Side-chain swaps in a minibinder against a 4VR domain protein

The target is the 4-vinyl reductase 4VR domain-containing protein from a Candidatus Helarchaeota archaeon.

Target sequence: MLVKVGIMDEKLKDLCSAIYVGLAMTTLEVLREEMGLARAIETGSKTWQRFGTYIAPILEEAYGLTEKNIPNIVEMLNTFLKDVLCFEASITESSDTKGMITVKPCFEWTKFKEKRLPPLCYRLCYPMIESIVKQLNMDINFQPGAQLRQGADRCELVLTK

Starting binder sequence: SLKPPTKAEVDRAVEIVRANPGLVTDIERSDLEYIKMLYDDVVDAASYLSDENIELVKRILNA

Predicted complex (target, then binder):
């Protein structure tokens, strides 16, 4: 019996993306109904930050991260974003002093825009990513590069030391 | 459709509500702060406002 892995992988990737973004959207929709948009985003930002702190050691163990330098953290983070959270992520720079992951397109931005939340989705992803990076190595700084909110066609996630 | 507010109008509406907290509900105040965040953080923020968001700002400005 032949399993059609390509078809399953495509549908599984779509489902994976829908699960992460869908849970984020439905959580924020409930919060919005109770406290309004700004407080919902503030609460979400804290929640995603805490999730980053929670998930960082799990990622470290799962990926066997031993040296917590920029190339290794970028590789792990890209794999997490791409294969677990199902972003269209790729590594565009990787050196001892600078790492960059590029997301193009960003389905989270698109879905949040449809629900009138997406212009502030960066208040969720960026706190999570910053928390993961700092939890793994306090000496590495995270900053966004190009940003969809500033009119770019992509999000750039930049690590520097 | 409704004409969205300018950044100056959003900033003014925020000032009015902060000076007159009873003018809006807690949920409406949070929605106004969201609109403020959009205008501060996102290029072309006006294009993302719903009619309900625009009406809220207009009501505050006319208070």
């Amino acid at each position: 019996m032949l399993v059609k892995v390509g078809i399953m992988d495509e549908k599984l990737k779509d489902l994976c993306s829908a699960i992460y973004v869908g849970l984020a959207m439905t959580t924020l929709e409930v919060l919005r109904e109770e406290m309004g948009l700004a407080r919902a985003i503030e609460t979400g930002s804290k929640t995603w930050q805490r999730f980053g702190t929670y998930i960082a050691p799990i990622l470290e163990e799962a990926y066997g991260l031993t040296e917590k330098n920029i190339p290794n953290i970028v590789e792990m983070l890209n794999t997490f974003l791409k294969d677990v959270l199902c972003f269209e992520a790729s590594i565009t720079e990787s050196s001892d002093t600078k790492g960059m992951i590029t997301v193009k397109p960003c389905f989270e931005w698109t879905k949040f825009k449809e629900k009138r939340l997406p212009p502030l989705c960066y208040r969720l992803c960026y706190p999570m990513i910053e928390s993961i990076v700092k939890q793994l190595n306090m000496d590495i700084n995270f900053q966004p590069g190009a940003q969809l909110r500033q009119g770019a066609d992509r999000c750039e996630l930049v690590l520097t030391k | 459709s409704l004409k969205p507010p300018t950044k100056a109008e959003v900033d003014r509406a925020v000032e009015i509500v902060r000076a007159n907290p009873g003018l809006v509900t807690d949920i409406e105040r949070s929605d106004l702060e969201y609109i403020k965040m959009l205008y501060d953080d996102v290029v072309d923020a006006a294009s993302y406002l719903s009619d309900e968001n625009i009406e809220l700002v207009k009501r505050i400005l006319n208070a």

All structures and binding effects described here come from computation, not from measurement.

1. The first mutant is D31T/D41W/Y48D. In the starting binder, Asp31 hydrogen-bonds to the backbone of target Leu37, Asp41 engages target Tyr122, Arg123 and Arg149, and Tyr48 rests on target Trp109, Lys113 and Pro119. The bottom line is far poorer predicted binding. No reliable pose emerges, and no single swap can be blamed. The starting binder remains the working design.

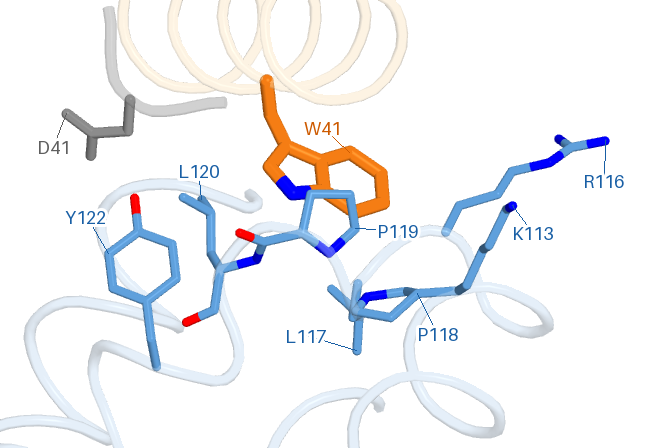
D41W is overlaid on the earlier pose near target Pro118, Pro119 and Tyr122, with the old side chain gray, the new one orange and target residues blue. In every panel, a dashed line is a polar contact in that particular model; the text follows the consensus of the predictions, so the two can differ.

2. V42E changes a binder loop valine that lies against target Tyr122 and Arg149. Against the working design, this mutant loses on predicted affinity and is dropped. It cannot be placed with confidence, perhaps because the site suits a compact nonpolar group better than a carboxylate.

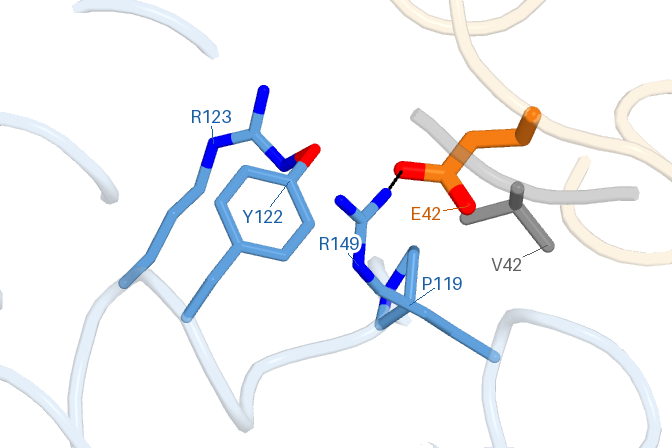
V42E is shown with target Pro119, Tyr122, Arg123 and Arg149.

3. L49V/N53H/K58Q alters one loop residue and two in the binder's third helix, none in steady contact with the target. Under these swaps, modelled binding is better, and all three enter the working design. Binder Val49 makes a backbone hydrogen bond to target Arg116, binder His53 meets target Leu37, and binder Gln58 has no lasting contact. Either new contact may help, but their effects cannot be separated.

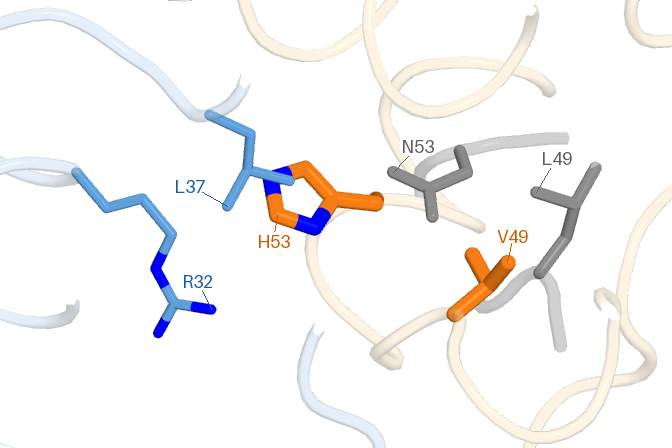
N53H and L49V are shown with target Arg32 and Leu37.

4. D31E lengthens an aspartate in the binder's second helix that touches target Leu37 and hydrogen-bonds to its backbone. The bottom line is greatly improved predicted binding, and the swap is kept. Binder Glu31 retains those contacts and adds a salt bridge to target Arg32, while some contacts shift elsewhere. The extra methylene probably lets the carboxylate reach both partners.

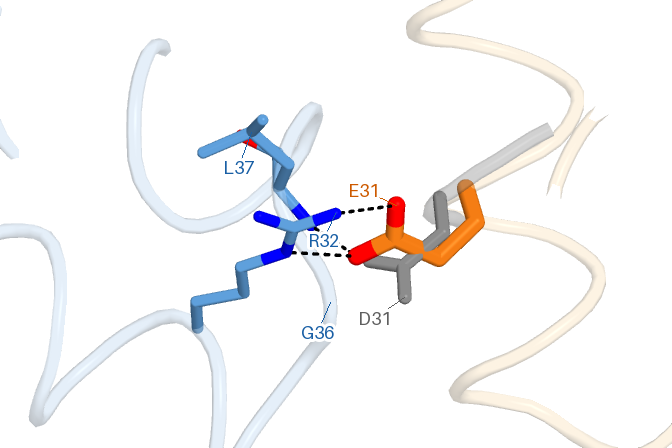
D31E is shown with target Arg32, Gly36 and Leu37.

5. I27V shortens a second-helix isoleucine that leans on target Met35. Against the working design, the mutant loses heavily on computed affinity, so isoleucine stays. Binder Val27 still touches that methionine, while binder Ser47 loses its backbone hydrogen bond to target Arg116. Looser packing may contribute, but the contacts do not explain so large a loss.

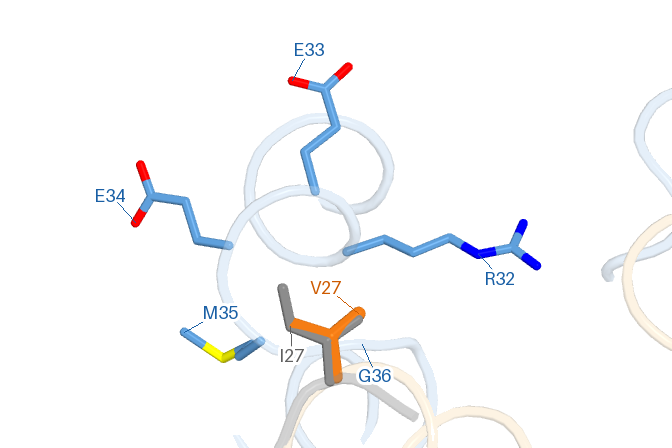
I27V appears beside target residues Arg32 through Gly36.

6. D41E extends a second-helix aspartate that lies against target Tyr122, hydrogen-bonds to it, and makes a backbone hydrogen bond to target Arg149. Under D41E, predicted binding is better, and the swap is carried forward. Binder Glu41 preserves these contacts and forms a salt bridge with target Arg123, which the aspartate makes in the starting design but has since lost. Longer reach plausibly makes that pairing easier.

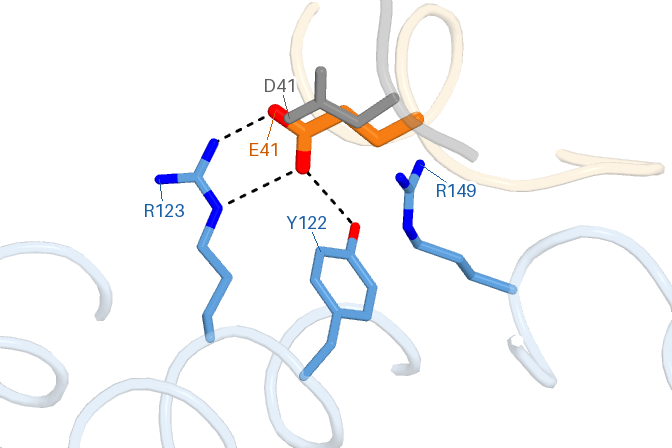
D41E is shown with target Tyr122, Arg123 and Arg149.

7. S30A/E31L/L38T changes three second-helix residues. Binder Ser30 hydrogen-bonds to the target backbone from Met35 to Arg39, Glu31 pairs with target Arg32, and Leu38 sits on target Pro118 and Pro119. The bottom line is far poorer modelled binding, and the swaps are discarded. No dependable pose is found. Losing a hydroxyl, a charge and some nonpolar surface could each contribute.

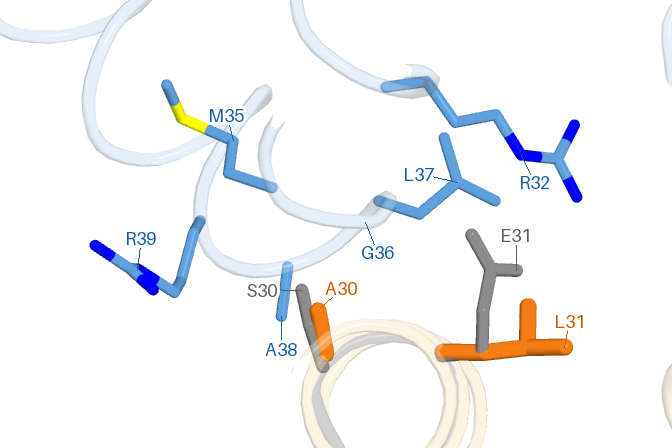
S30A and E31L are overlaid on the earlier pose beside target Arg32 and Met35 through Arg39.

8. S50K replaces a binder loop serine that only grazes target Arg116. Against the working design, the mutant roughly ties on predicted affinity and is not adopted. The lysine lies against target Arg116 but brings its positive charge near target Arg32. Binder Glu52 gains a salt bridge to that Arg32, while binder Ser47 loses its bond to target Arg116. These gains and costs may cancel.

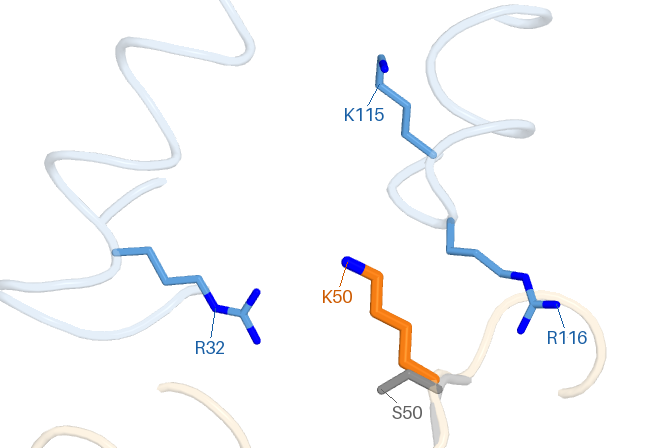
S50K is shown with target Arg32, Lys115 and Arg116.

9. L38F puts an aromatic ring where the binder's leucine meets target Pro118 and Pro119. Under L38F, computed binding is much worse, so leucine stays. The ring touches both prolines, but binder Tyr34 loses its contact with target Pro119 and its hydrogen bond to the target Arg116 backbone, and binder Met37 leaves target Ile41. The added bulk seems to displace its neighbours.

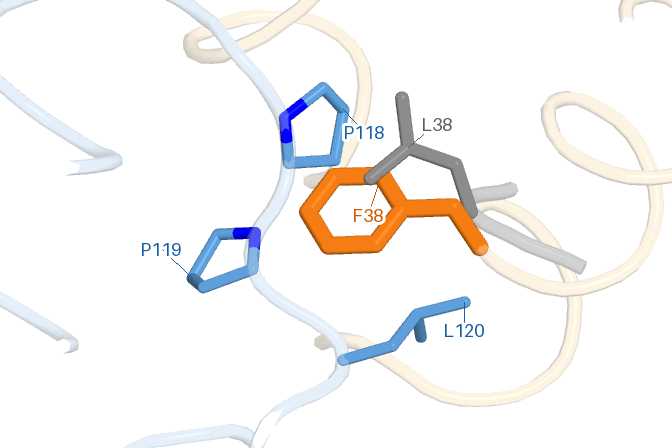
L38F is shown with target Pro118, Pro119 and Leu120.

10. E33F replaces a second-helix glutamate that just brushes target Ala38. The bottom line is essentially unchanged predicted binding, and the working design stands. The phenylalanine makes no closer approach, and binder Val42 loses contact with target Pro119. This position probably lies too far toward the rim for its chemistry to matter much.

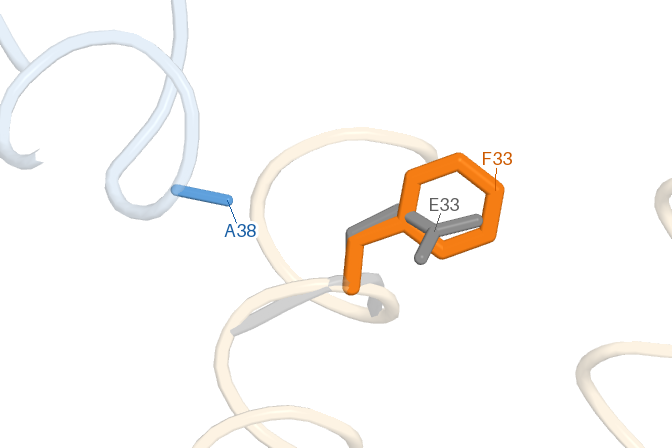
E33F appears beside target Ala38.

11. K7R/S47K/V49L alters binder Lys7, a first-helix residue without steady target contact, and loop residues Ser47 and Val49, which both make backbone hydrogen bonds to target Arg116. Under these swaps, modelled binding is worse, and none is kept. Both new loop residues merely skim that arginine, and binder Tyr34 also loses its bond to it. A shifted loop is a plausible cause, though no swap is tested alone.

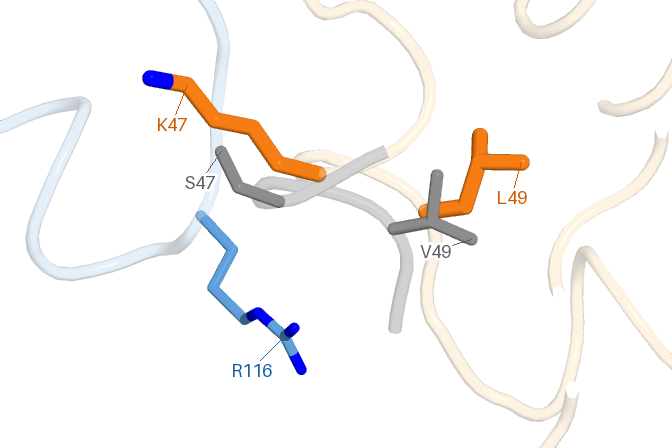
S47K and V49L are shown with target Arg116.

12. S30V places a branched, nonpolar side chain where the binder's serine bonds to the target backbone from Met35 to Arg39. Against the working design, the mutant loses by a wide margin on predicted affinity and is set aside. Its placement is uncertain. The target turns through Gly36 into a helix here, exposing backbone groups that probably need a small hydrogen-bonding partner.

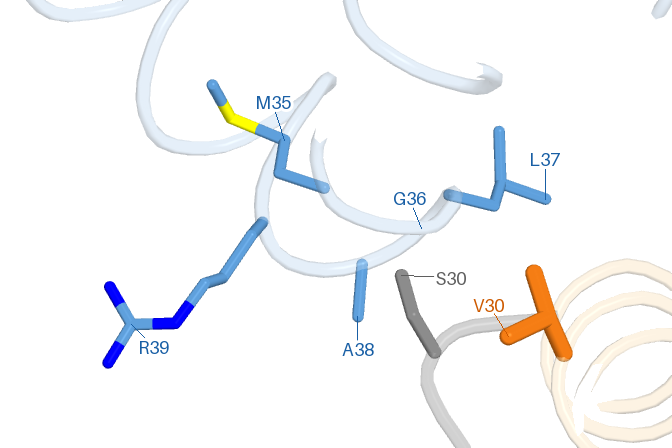
S30V is shown with target residues Met35 through Arg39.

13. V43T introduces a hydroxyl at a binder loop valine that touches target Arg149 and Gln150 and pairs backbone to backbone with the arginine. The bottom line is poorer computed binding, so valine stays. Threonine adds hydrogen bonds to the backbone of target Arg149 and Gly151, but binder Glu31 and Tyr34 lose contacts. The new bonds may not repay those losses and the cost of stripping water from the hydroxyl.

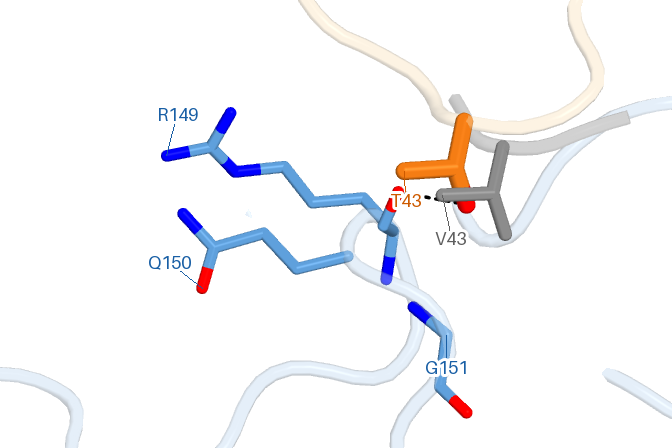
V43T is shown with target Arg149, Gln150 and Gly151.

14. I27Y/M37Y/E41W puts three aromatic residues on the second helix. Binder Ile27 touches target Glu34 and Met35; binder Met37 touches target Ala38, Ile41, Pro119 and Arg123; and binder Glu41 engages target Tyr122, Arg123 and Arg149. Against the working design, the mutant loses heavily on predicted affinity and is dropped. No trustworthy pose results. Crowding and loss of the acidic group are both possible causes.

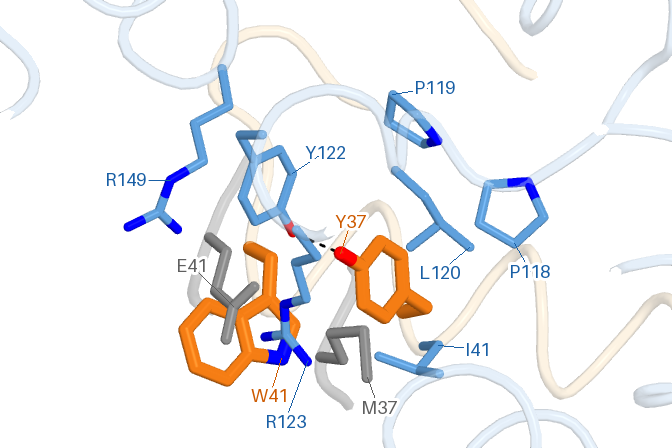
M37Y and E41W are shown with target residues including Ile41, Pro119, Tyr122 and Arg123.

15. E31D restores the starting aspartate in place of the binder glutamate that engages target Arg32 and Leu37. Under E31D, modelled binding is far worse, so glutamate stays. Aspartate keeps only the hydrogen bond to the target Leu37 backbone, losing the salt bridge and the packing. This mirrors mutant 4 and supports the inference that the charge needs sufficient reach.

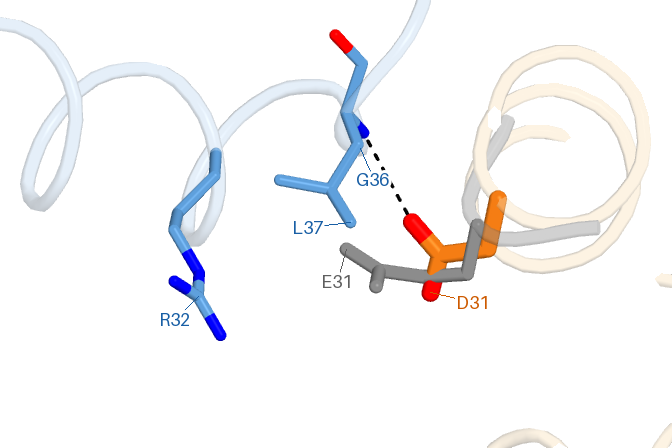
E31D is shown with target Arg32, Gly36 and Leu37.

16. S30F substitutes a large ring for the binder serine that nestles against target Gly36 and Arg39 and bonds to the surrounding backbone. The bottom line is far poorer predicted binding, and serine is retained. As with valine, no clear pose is obtained. The missing hydroxyl is a likely shared cause, and the ring may also clash.

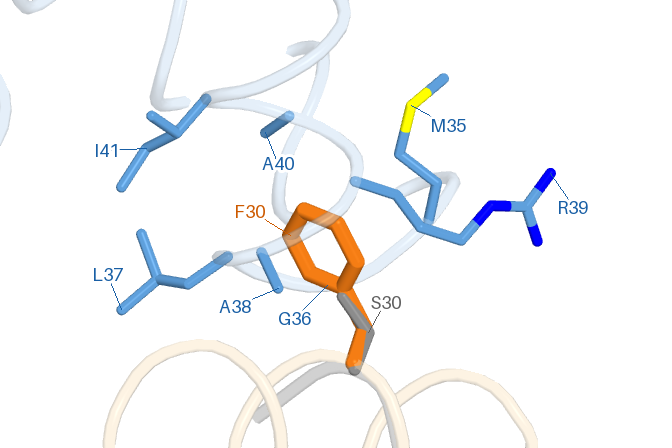
S30F is overlaid on the earlier pose beside target residues Met35 through Ile41.

17. E41A removes the binder carboxylate that engages target Tyr122 and Arg123. Against the working design, the mutant loses greatly on computed affinity and is not kept. Alanine still touches target Tyr122 and keeps the backbone bond to target Arg149, but the side-chain hydrogen bond and salt bridge vanish, and binder Val42 and Tyr48 lose some packing. The carboxylate appears to anchor this end of the helix.

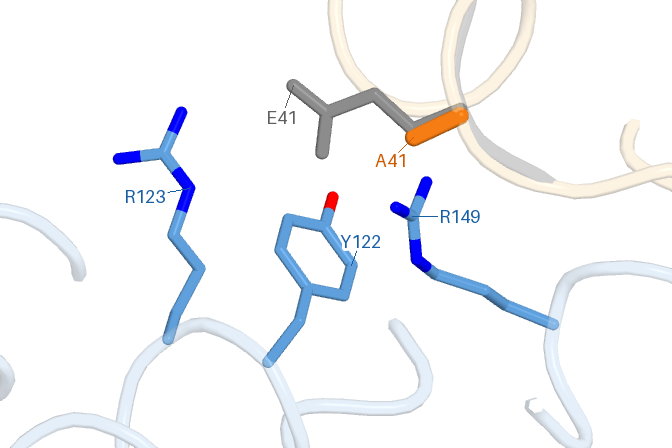
E41A is shown with target Tyr122, Arg123 and Arg149.

The best design overall is mutant 6, which carries D31E/D41E/L49V/N53H/K58Q. It is predicted to bind far better than the starting binder, and its interface is modelled with confidence.

Final binder sequence: SLKPPTKAEVDRAVEIVRANPGLVTDIERSELEYIKMLYDEVVDAASYVSDEHIELVQRILNA

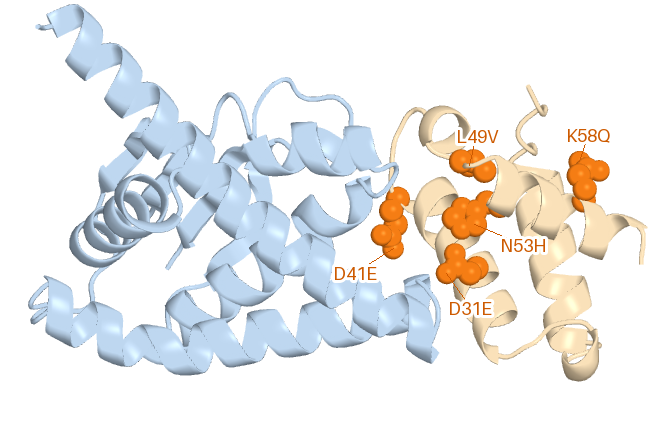
The final complex shows the target in pale blue and the binder in pale orange, with side chains that differ from the start as orange spheres.

The predictions favor a binder whose second helix carries three polar anchors. Binder Ser30 offers a small hydroxyl to the target backbone around Gly36, while Glu31 and Glu41 reach target Arg32 and Arg123, respectively. Glutamate is preferred to aspartate at both acidic positions.

Around these anchors, the predictions favor closely fitted hydrophobic side chains: binder Ile27 on target Met35, and binder Leu38 on target Pro118 and Pro119. Binder Tyr34 and Met37 both span target Ala38, Ile41 and Pro119, though neither is tested alone. In the binder's following loop, valines suit positions 42 and 43, and residues 47 to 49 hold target Arg116 through backbone hydrogen bonds and tyrosine packing.

The binder changes expected to weaken binding are removing the hydroxyl at 30, shortening the side chains at 27, 31 or 41, placing a ring at 38, and making 42 or 43 more polar. The swaps tried at the peripheral positions 33 and 50 make little predicted difference.